# A minibinder against a Bifidobacterium HicB protein

The surface covered by the binder combined a stretch of beta strand, one face of a helix and nearby loops. The strand offered hydrogen-bonding partners, while the helix presented hydrophobic side chains beside an aspartate. This surface belonged to our target, a protein of a HicB family toxin-antitoxin system from Bifidobacterium.

Target sequence: MKTYQVIVRPGEKYWILEIPGIGFTQARTTAEIESMARDLITVMTQDADFALTVETKLPQSVQEHLDEARRLRKEEAECRSNAARETRAAAQELHGMGLALQQIGDILGVSRQRAHQLVNA

Starting minibinder, 87 residues: SEAEEKLKEILKGIEKDPKETAKKLAKLILKVDDLDTLIFMLKKLKEKFRKVDDDRVQGLIMMGQSAANFMLNEYAKKHGVDVSPYQ

Computed backbone of the complex, before any changes:
């Protein structure tokens, strides 16, 4: 089974699809990229059984911004996870000290029901 | 030529049934081994591309252009000629 490379670049109003050795087409939306690429390969090669690898090539400066945004969002998710872990740890320590769930909720700024969940996590 | 007239006829359906028309175009073009016919077909497809204002239909016309360019490149390999001026 042959694998074709699909190189996707932004065009003026649409995506430009290049399949090396085969040709070019375009797609209006990212959802149509695979369909249009498969159609081009099928009409050019008569092959019905193949795989695709899709690679988007953006200007370097755009890619750098996207990579940094992705990195920052990953850091945000890690910070959120770490904060939740510390909140659970605080709830569990307060419980071990003998505080009532209502007292724990008041300290953490959450409902009694939420404090109960945190202690039992 | 017969192939040139067939191309014109098939293109009439590009807006009504674009995907099927694109398949017919490619099948026709991939059988052509005459240089002048390939040049005509590519020129006609480029003209049609510029006249159509639907992105999807334009992409399907590009499939015909890809077929014509593929066959021009095959002609260039077989005959040792430079076809890039026509592309």
């Amino acid at each position: 089974m042959k694998t074709y490379q699909v190189i996707v670049r932004p065009g003026e109003k649409y995506w430009i699809l290049e399949i090396p050795g085969i040709g070019f087409t375009q797609a209006r939306t990212t959802a149509e990229i695979e369909s249009m690429a498969r159609d081009l390969i099928t009409v050019m090669t008569q092959d019905a059984d193949f795989a695709l690898t899709v690679e988007t090539k953006l200007p370097q400066s755009v890619q750098e911004h996207l990579d940094e945004a992705r990195r920052l969002r990953k850091e945000e998710a890690e910070c959120r996870s770490n904060a939740a872990r510390e909140t659970r740890a605080a709830a569990q320590e307060l419980h071990g000290m003998g505080l009532a769930l209502q007292q724990i909720g008041d300290i953490l700024g959450v409902s009694r029901q939420r404090a109960h969940q945190l202690v039992n996590a | 030529s017969e192939a040139e007239e067939k191309l014109k006829e098939i293109l009439k359906g590009i807006e009504k049934d674009p995907k099927e028309t694109a398949k017919k175009l490619a099948k026709l073009i991939l059988k052509v081994d005459d240089l002048d016919t390939l040049i005509f077909m590519l020129k006609k497809l480029k003209e049609k591309f510029r006249k159509v204002d639907d992105d999807r239909v334009q992409g399907l016309i590009m499939m015909g252009q890809s077929a014509a360019n593929f066959m021009l490149n095959e002609y260039a390999k077989k005959h040792g000629v430079d076809v890039s001026p026509y592309q």

All structures and binding effects here were computed, and none was tested by experiment.

The binder's second helix placed Lys19, Lys23, Ala26 and Leu30 against the target helix. Its fourth helix, from Asp55 to Phe70, touched both that helix and the target strand from Gly23 to Gln26. Each mutant was built from and compared with the reference, the best design so far, which at first was the starting sequence.

## Methionine 63 to arginine and serine 66 to leucine

This pair was predicted to impair binding. In the reference, Met63 rested against the target's Thr25, Met36, Asp39 and Leu40, while Ser66 hydrogen-bonded to the backbone of target Phe24. The mutant could not be placed reliably on the target. Burying a charge or losing that hydrogen bond could each have been responsible.

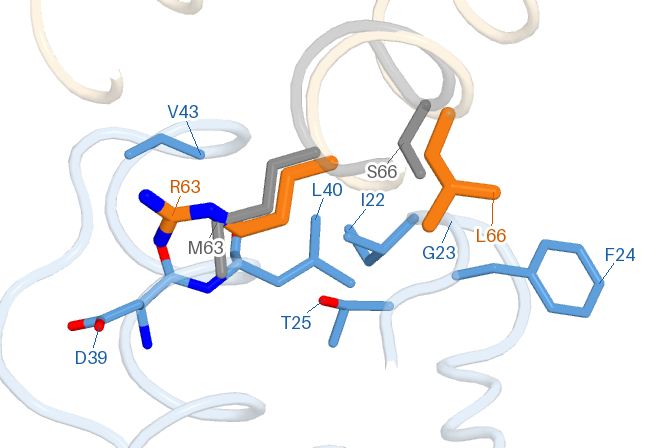
Methionine 63 to arginine and serine 66 to leucine, laid onto the reference pose, with old side chains gray, new ones orange and target residues, including Phe24 and Leu40, blue. The close-ups each come from a single predicted structure, whose polar contacts are dashed; some don't hold up in repeat predictions, and the text doesn't count them.

## Leucine 30 to methionine, glycine 59 to asparagine and methionine 63 to arginine

The calculation disfavored this combination. Leu30 had touched target Met44, and the backbone of Gly59 had hydrogen-bonded to target Thr25. No dependable arrangement emerged for the mutant. Arginine was again a suspect, though it had not been tested alone.

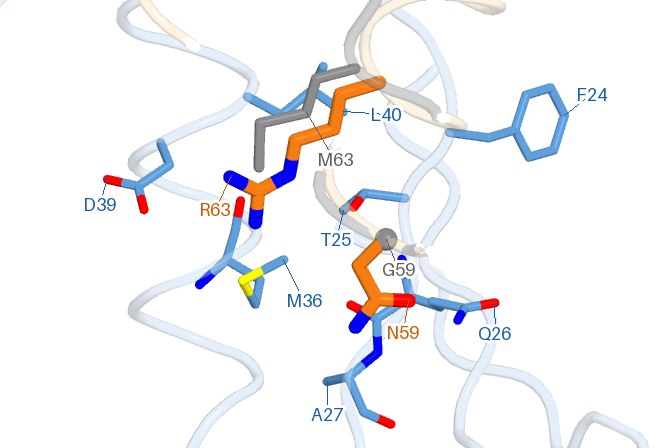
Methionine 63 to arginine and glycine 59 to asparagine, laid onto the reference pose near target Thr25, Met36 and Asp39.

## Methionine 62 to isoleucine and methionine 63 to glutamine

Together, these mutations were predicted to impair binding. Met62 had lain along the target strand, over Phe24, Thr25 and Gln26, but the mutant's contacts were uncertain. Branched isoleucine may have fitted the strand less well, or glutamine may have been too polar for the neighboring site.

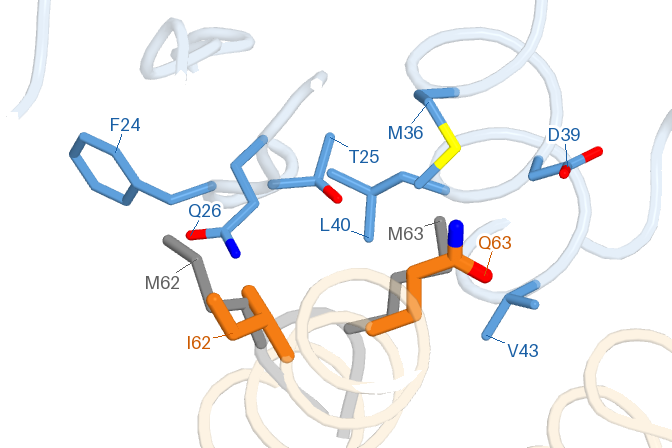
Methionine 62 to isoleucine and methionine 63 to glutamine, with target Phe24, Gln26 and Leu40.

## Aspartate 53 to leucine, glutamine 58 to arginine and methionine 63 to glutamine

This mutant was disfavored by the calculation. Asp53, in a binder loop, had made no lasting contact, whereas Gln58 had hydrogen-bonded to target Gln26. The modeled complex was unreliable, and the effect of replacing Gln58 could not be separated from the other mutations.

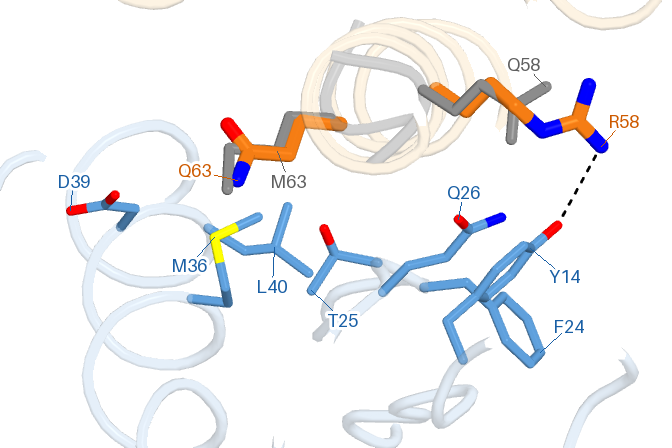
Glutamine 58 to arginine and methionine 63 to glutamine, with target Tyr14, Gln26 and Met36.

## Serine 66 to methionine

On its own, this mutation was predicted to impair binding. Ser66 had sat against target Gly23 while bonding to the backbone of Phe24. With methionine, the binder found no convincing position. A close approach to a strand leaves little room, so a long side chain without a hydroxyl was plausibly a poor match.

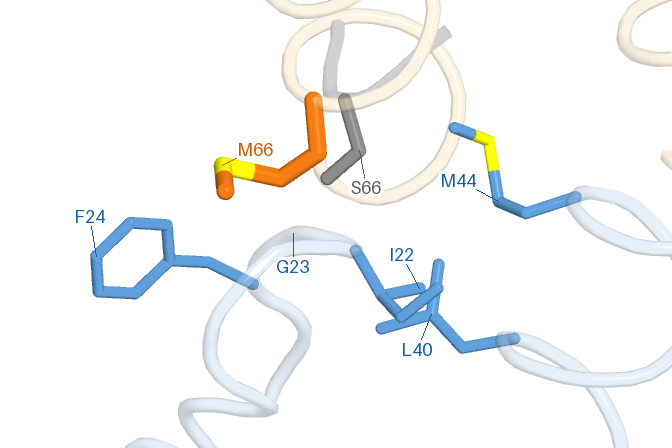
Serine 66 to methionine, laid onto the reference pose beside target Gly23, Phe24 and Met44.

## Phenylalanine 49 to arginine, glutamine 58 to isoleucine and methionine 63 to arginine

The calculation disfavored these mutations. Phe49, in the binder's third helix, had only grazed target Gln26, and isoleucine could not reproduce the side-chain hydrogen bond from Gln58 to that residue. As with the earlier mutants carrying Arg63, the placement was uncertain and no single mutation could be blamed.

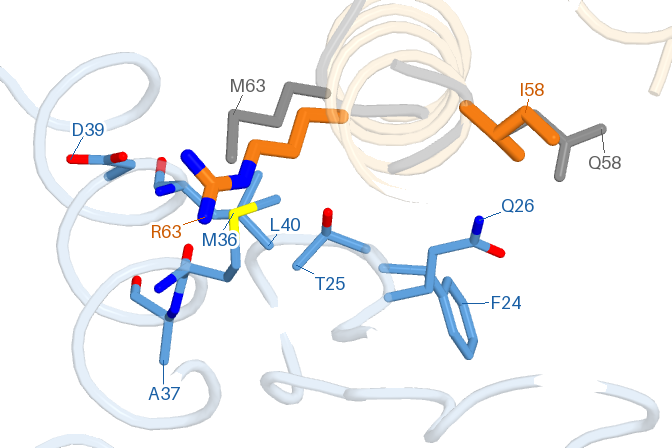
Glutamine 58 to isoleucine and methionine 63 to arginine, laid onto the reference pose near target Gln26, Met36 and Leu40.

## Serine 66 to isoleucine

Isoleucine here was predicted to impair binding. It removed the hydroxyl that had reached the backbone of target Phe24 and added a branch close to the binder's main chain. Crowding was a reasonable guess, although the model was too uncertain to show it.

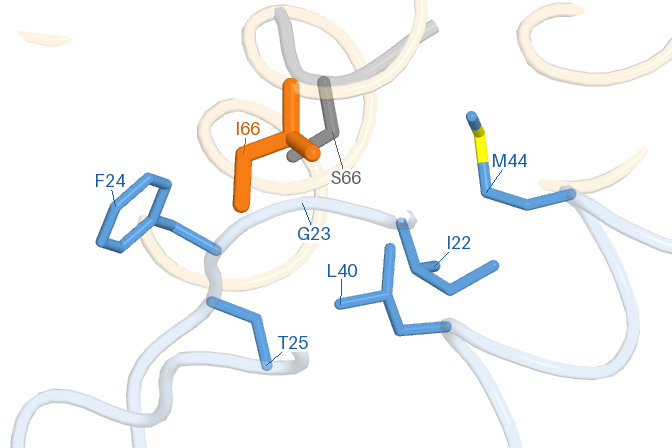
Serine 66 to isoleucine, laid onto the reference pose beside target Gly23 and Phe24.

## Methionine 63 to glutamine

Tested alone, this mutation was disfavored by the calculation. Methionine's packing against target Met36 and Leu40 gave way to a poorly defined complex. Glutamine is similar in length but ends in a polar amide, which suggested that the site needed hydrophobic character.

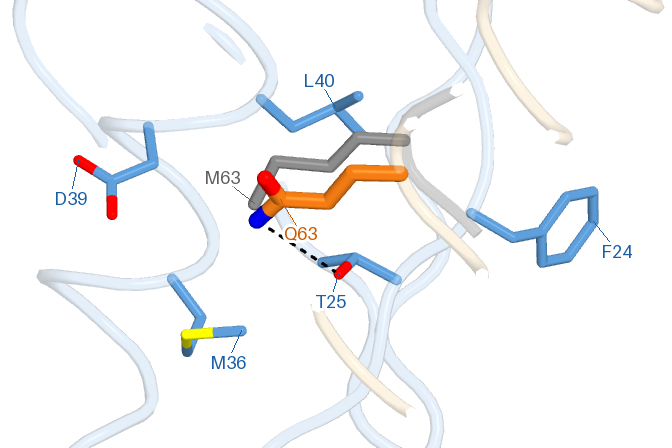
Methionine 63 to glutamine among target Thr25, Met36, Asp39 and Leu40.

## Serine 66 to valine

Valine was predicted to impair binding, and it left the binder's position unresolved. It was the smallest replacement tried here, yet like the others it could not offer a side-chain hydrogen bond to target Phe24. Serine's size, its hydroxyl or both seemed to matter.

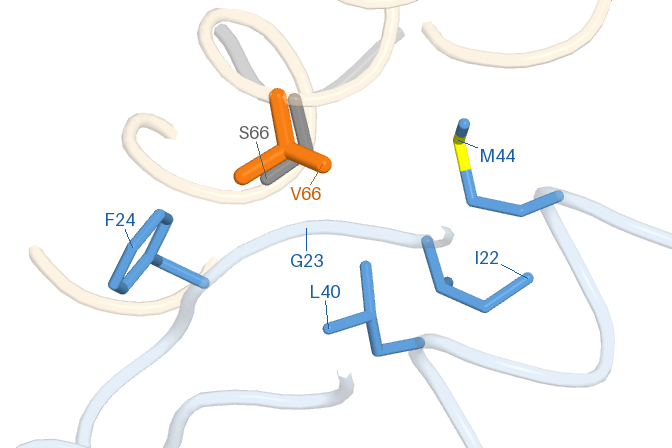
Serine 66 to valine, laid onto the reference pose beside target Gly23 and Phe24.

## Lysine 19 to glutamate

The calculation disfavored this charge reversal. Lys19 had formed a salt bridge with target Asp39, and glutamate presumably turned attraction into repulsion, though no trustworthy complex was obtained. The starting design was still the reference.

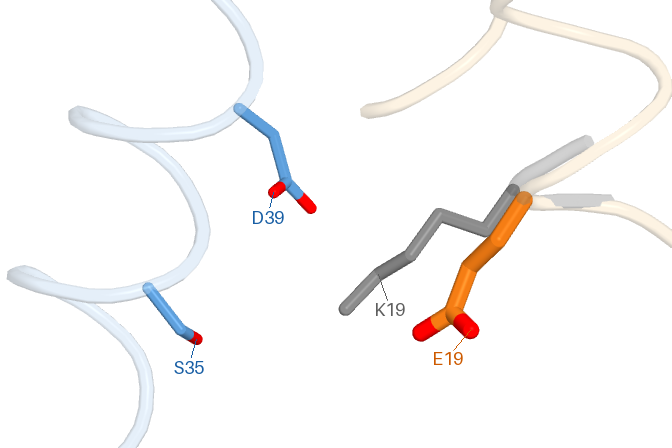
Lysine 19 to glutamate near target Ser35 and Asp39.

## Aspartate 55 to proline

This mutation was predicted to improve binding greatly. Asp55 had leaned on target Tyr14 and made a backbone hydrogen bond to target Gln26. Proline kept both contacts and added packing against target Arg28.

Proline disrupts the middle of a helix but often suits the first turn, and this position lay at the start of the fourth helix. Its ring may have steadied that turn while offering the target loops a nonpolar surface. The Pro55 mutant became the reference.

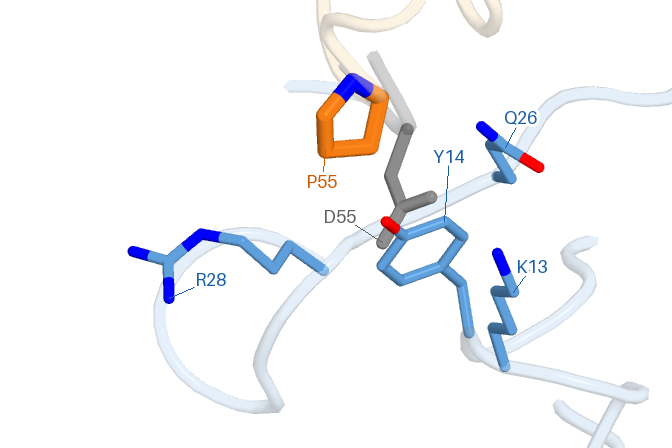
Aspartate 55 to proline, with target Tyr14, Gln26 and Arg28.

## Glutamine 58 to methionine and phenylalanine 70 to leucine

Against the new reference, this pair was disfavored by the calculation. Position 58 traded its hydrogen bond to target Gln26 for packing on target Tyr14. Leu70 touched target Met44, as phenylalanine had, and the binder's Ser66 now reached Met44 too. The added packing apparently did not make up for losing the hydrogen bond, the aromatic ring or both, and neither mutation was kept.

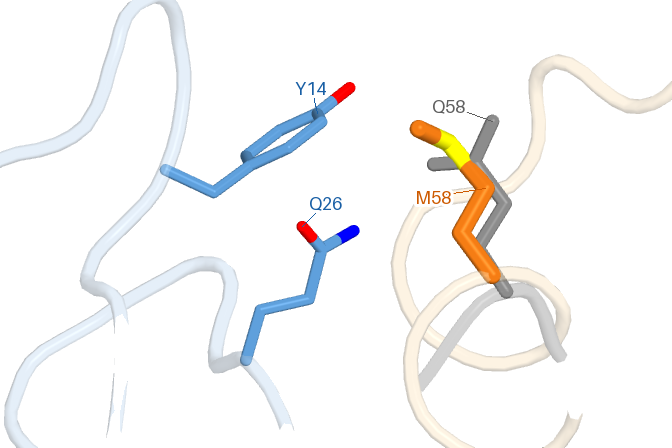
Glutamine 58 to methionine, with target Tyr14 and Gln26.

## Lysine 8 to leucine and glycine 59 to histidine

These mutations were predicted to improve binding. Gly59 had offered only a backbone hydrogen bond to target Thr25. Histidine hydrogen-bonded to the target's Thr25 and Asp39 and packed against both, as well as Met36, spanning strand and helix. Meanwhile, Lys19 lost its packing and salt bridge with target Asp39, and Pro55 lost touch with target Arg28.

Position 8, in the binder's first helix, made no persistent contact before or after. Histidine was therefore the likelier contributor, although it was never isolated. Both mutations passed into the reference.

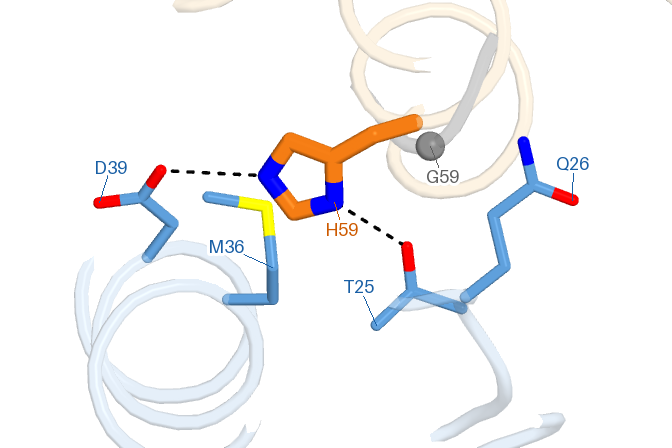
Glycine 59 to histidine, with target Thr25, Met36 and Asp39.

## Leucine 30 to glutamate, glutamine 58 to tyrosine and alanine 67 to glycine

The calculation strongly disfavored this mutant and could not settle on its placement. Leu30 had packed against target Met44, Ala67 had brushed the same residue, and Gln58 had bonded to target Gln26. A charge beside a hydrophobic patch, a bulky ring replacing an amide, and a helix-loosening glycine were all possible causes. The reference stayed unchanged.

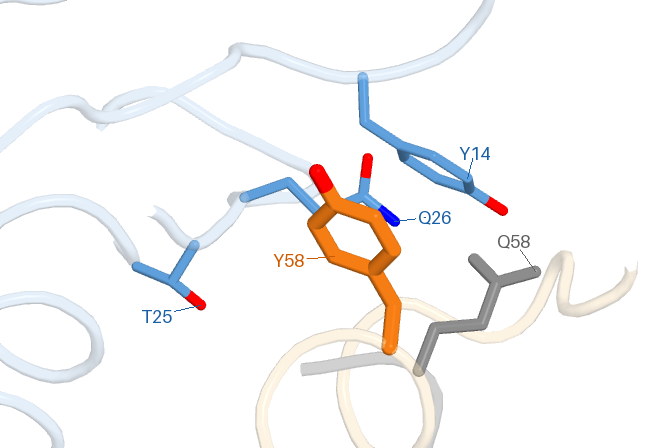
Glutamine 58 to tyrosine, with target Tyr14, Thr25 and Gln26.

## Aspartate 53 to methionine, leucine 60 to tyrosine and methionine 63 to isoleucine

The calculation favored this mutant. Leu60 had no stable target contact in the reference, whereas tyrosine packed against target Asp39 and hydrogen-bonded to it. Ile63 touched the target's Asp39, Leu40 and Val43, the same partners that Met63 had by then. Position 53 gave up a glancing contact with target Tyr14.

Elsewhere, Lys19 regained its salt bridge to target Asp39 and Pro55 its contact with target Arg28, while Ala26 no longer touched target Val43. The credit could not be divided from this comparison, and all three mutations entered the reference.

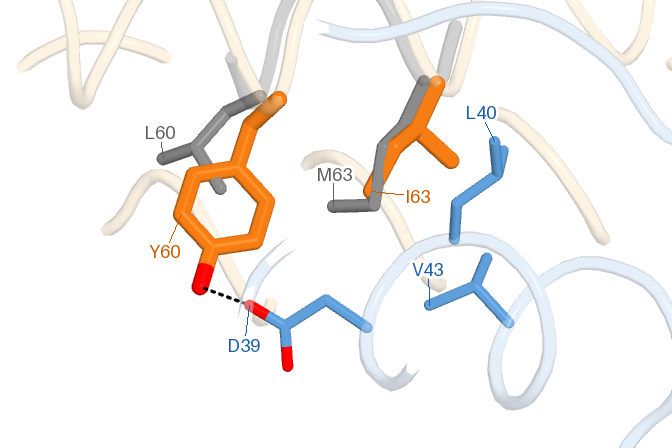
Leucine 60 to tyrosine and methionine 63 to isoleucine, with target Asp39, Leu40 and Val43.

## Isoleucine 63 to methionine

Restoring methionine was predicted to impair binding. Position 63 still touched the target's Asp39, Leu40 and Val43, but the binder's Tyr60 no longer packed against Asp39. This isolated a preference for isoleucine in this background, perhaps because its shorter, stiffer side chain let the tyrosine settle against the target. Ile63 was retained.

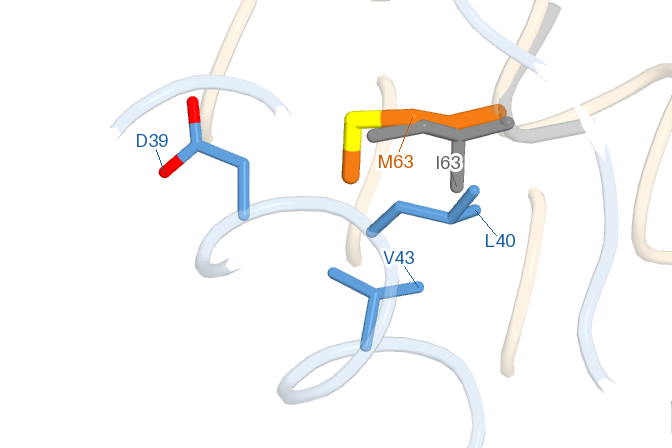
Isoleucine 63 to methionine, with target Asp39, Leu40 and Val43.

## What the target asked of a binder

The best design carried Leu8, Met53, Pro55, His59, Tyr60 and Ile63. It was predicted to bind far better than the start, and its interface was modeled with confidence.

Its sequence: SEAEEKLLEILKGIEKDPKETAKKLAKLILKVDDLDTLIFMLKKLKEKFRKVMDPRVQHYIMIGQSAANFMLNEYAKKHGVDVSPYQ

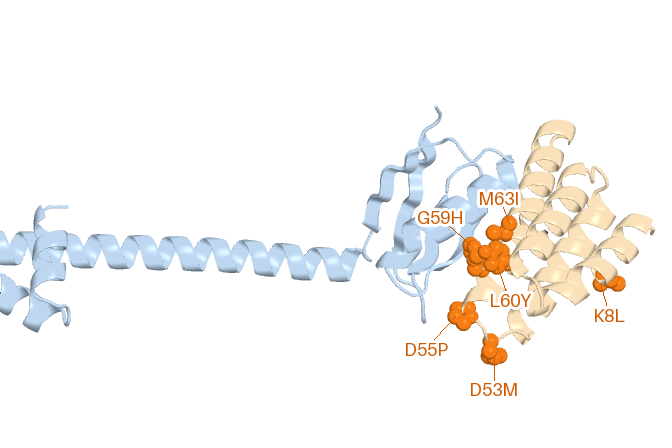
The whole final complex, with the target pale blue, the binder pale orange and side chains that differ from the start as orange spheres.

The predictions favored an interface carried mainly by the binder's fourth helix. Toward the target's loops and strand, that meant proline at 55 against Tyr14 and Arg28, and a small hydrogen-bonding serine at 66 beside Gly23 and Phe24. Gln58 bonded to target Gln26, Met62 covered the strand, and Phe70 rested on target Met44, although none of these was varied alone.

Toward the target helix, the predictions favored a hydrophobic residue at 63, with isoleucine ahead of methionine in the final background. They also favored designs that surrounded target Asp39 with polar partners: lysine at 19, histidine at 59 and tyrosine at 60.

The clearest things to avoid, by the calculation, were a negative charge at 19, a polar amide at 63 and larger hydrophobic side chains at 66. Arginine at 63 and replacements of Gln58 were disfavored wherever they appeared, but always in the company of other mutations.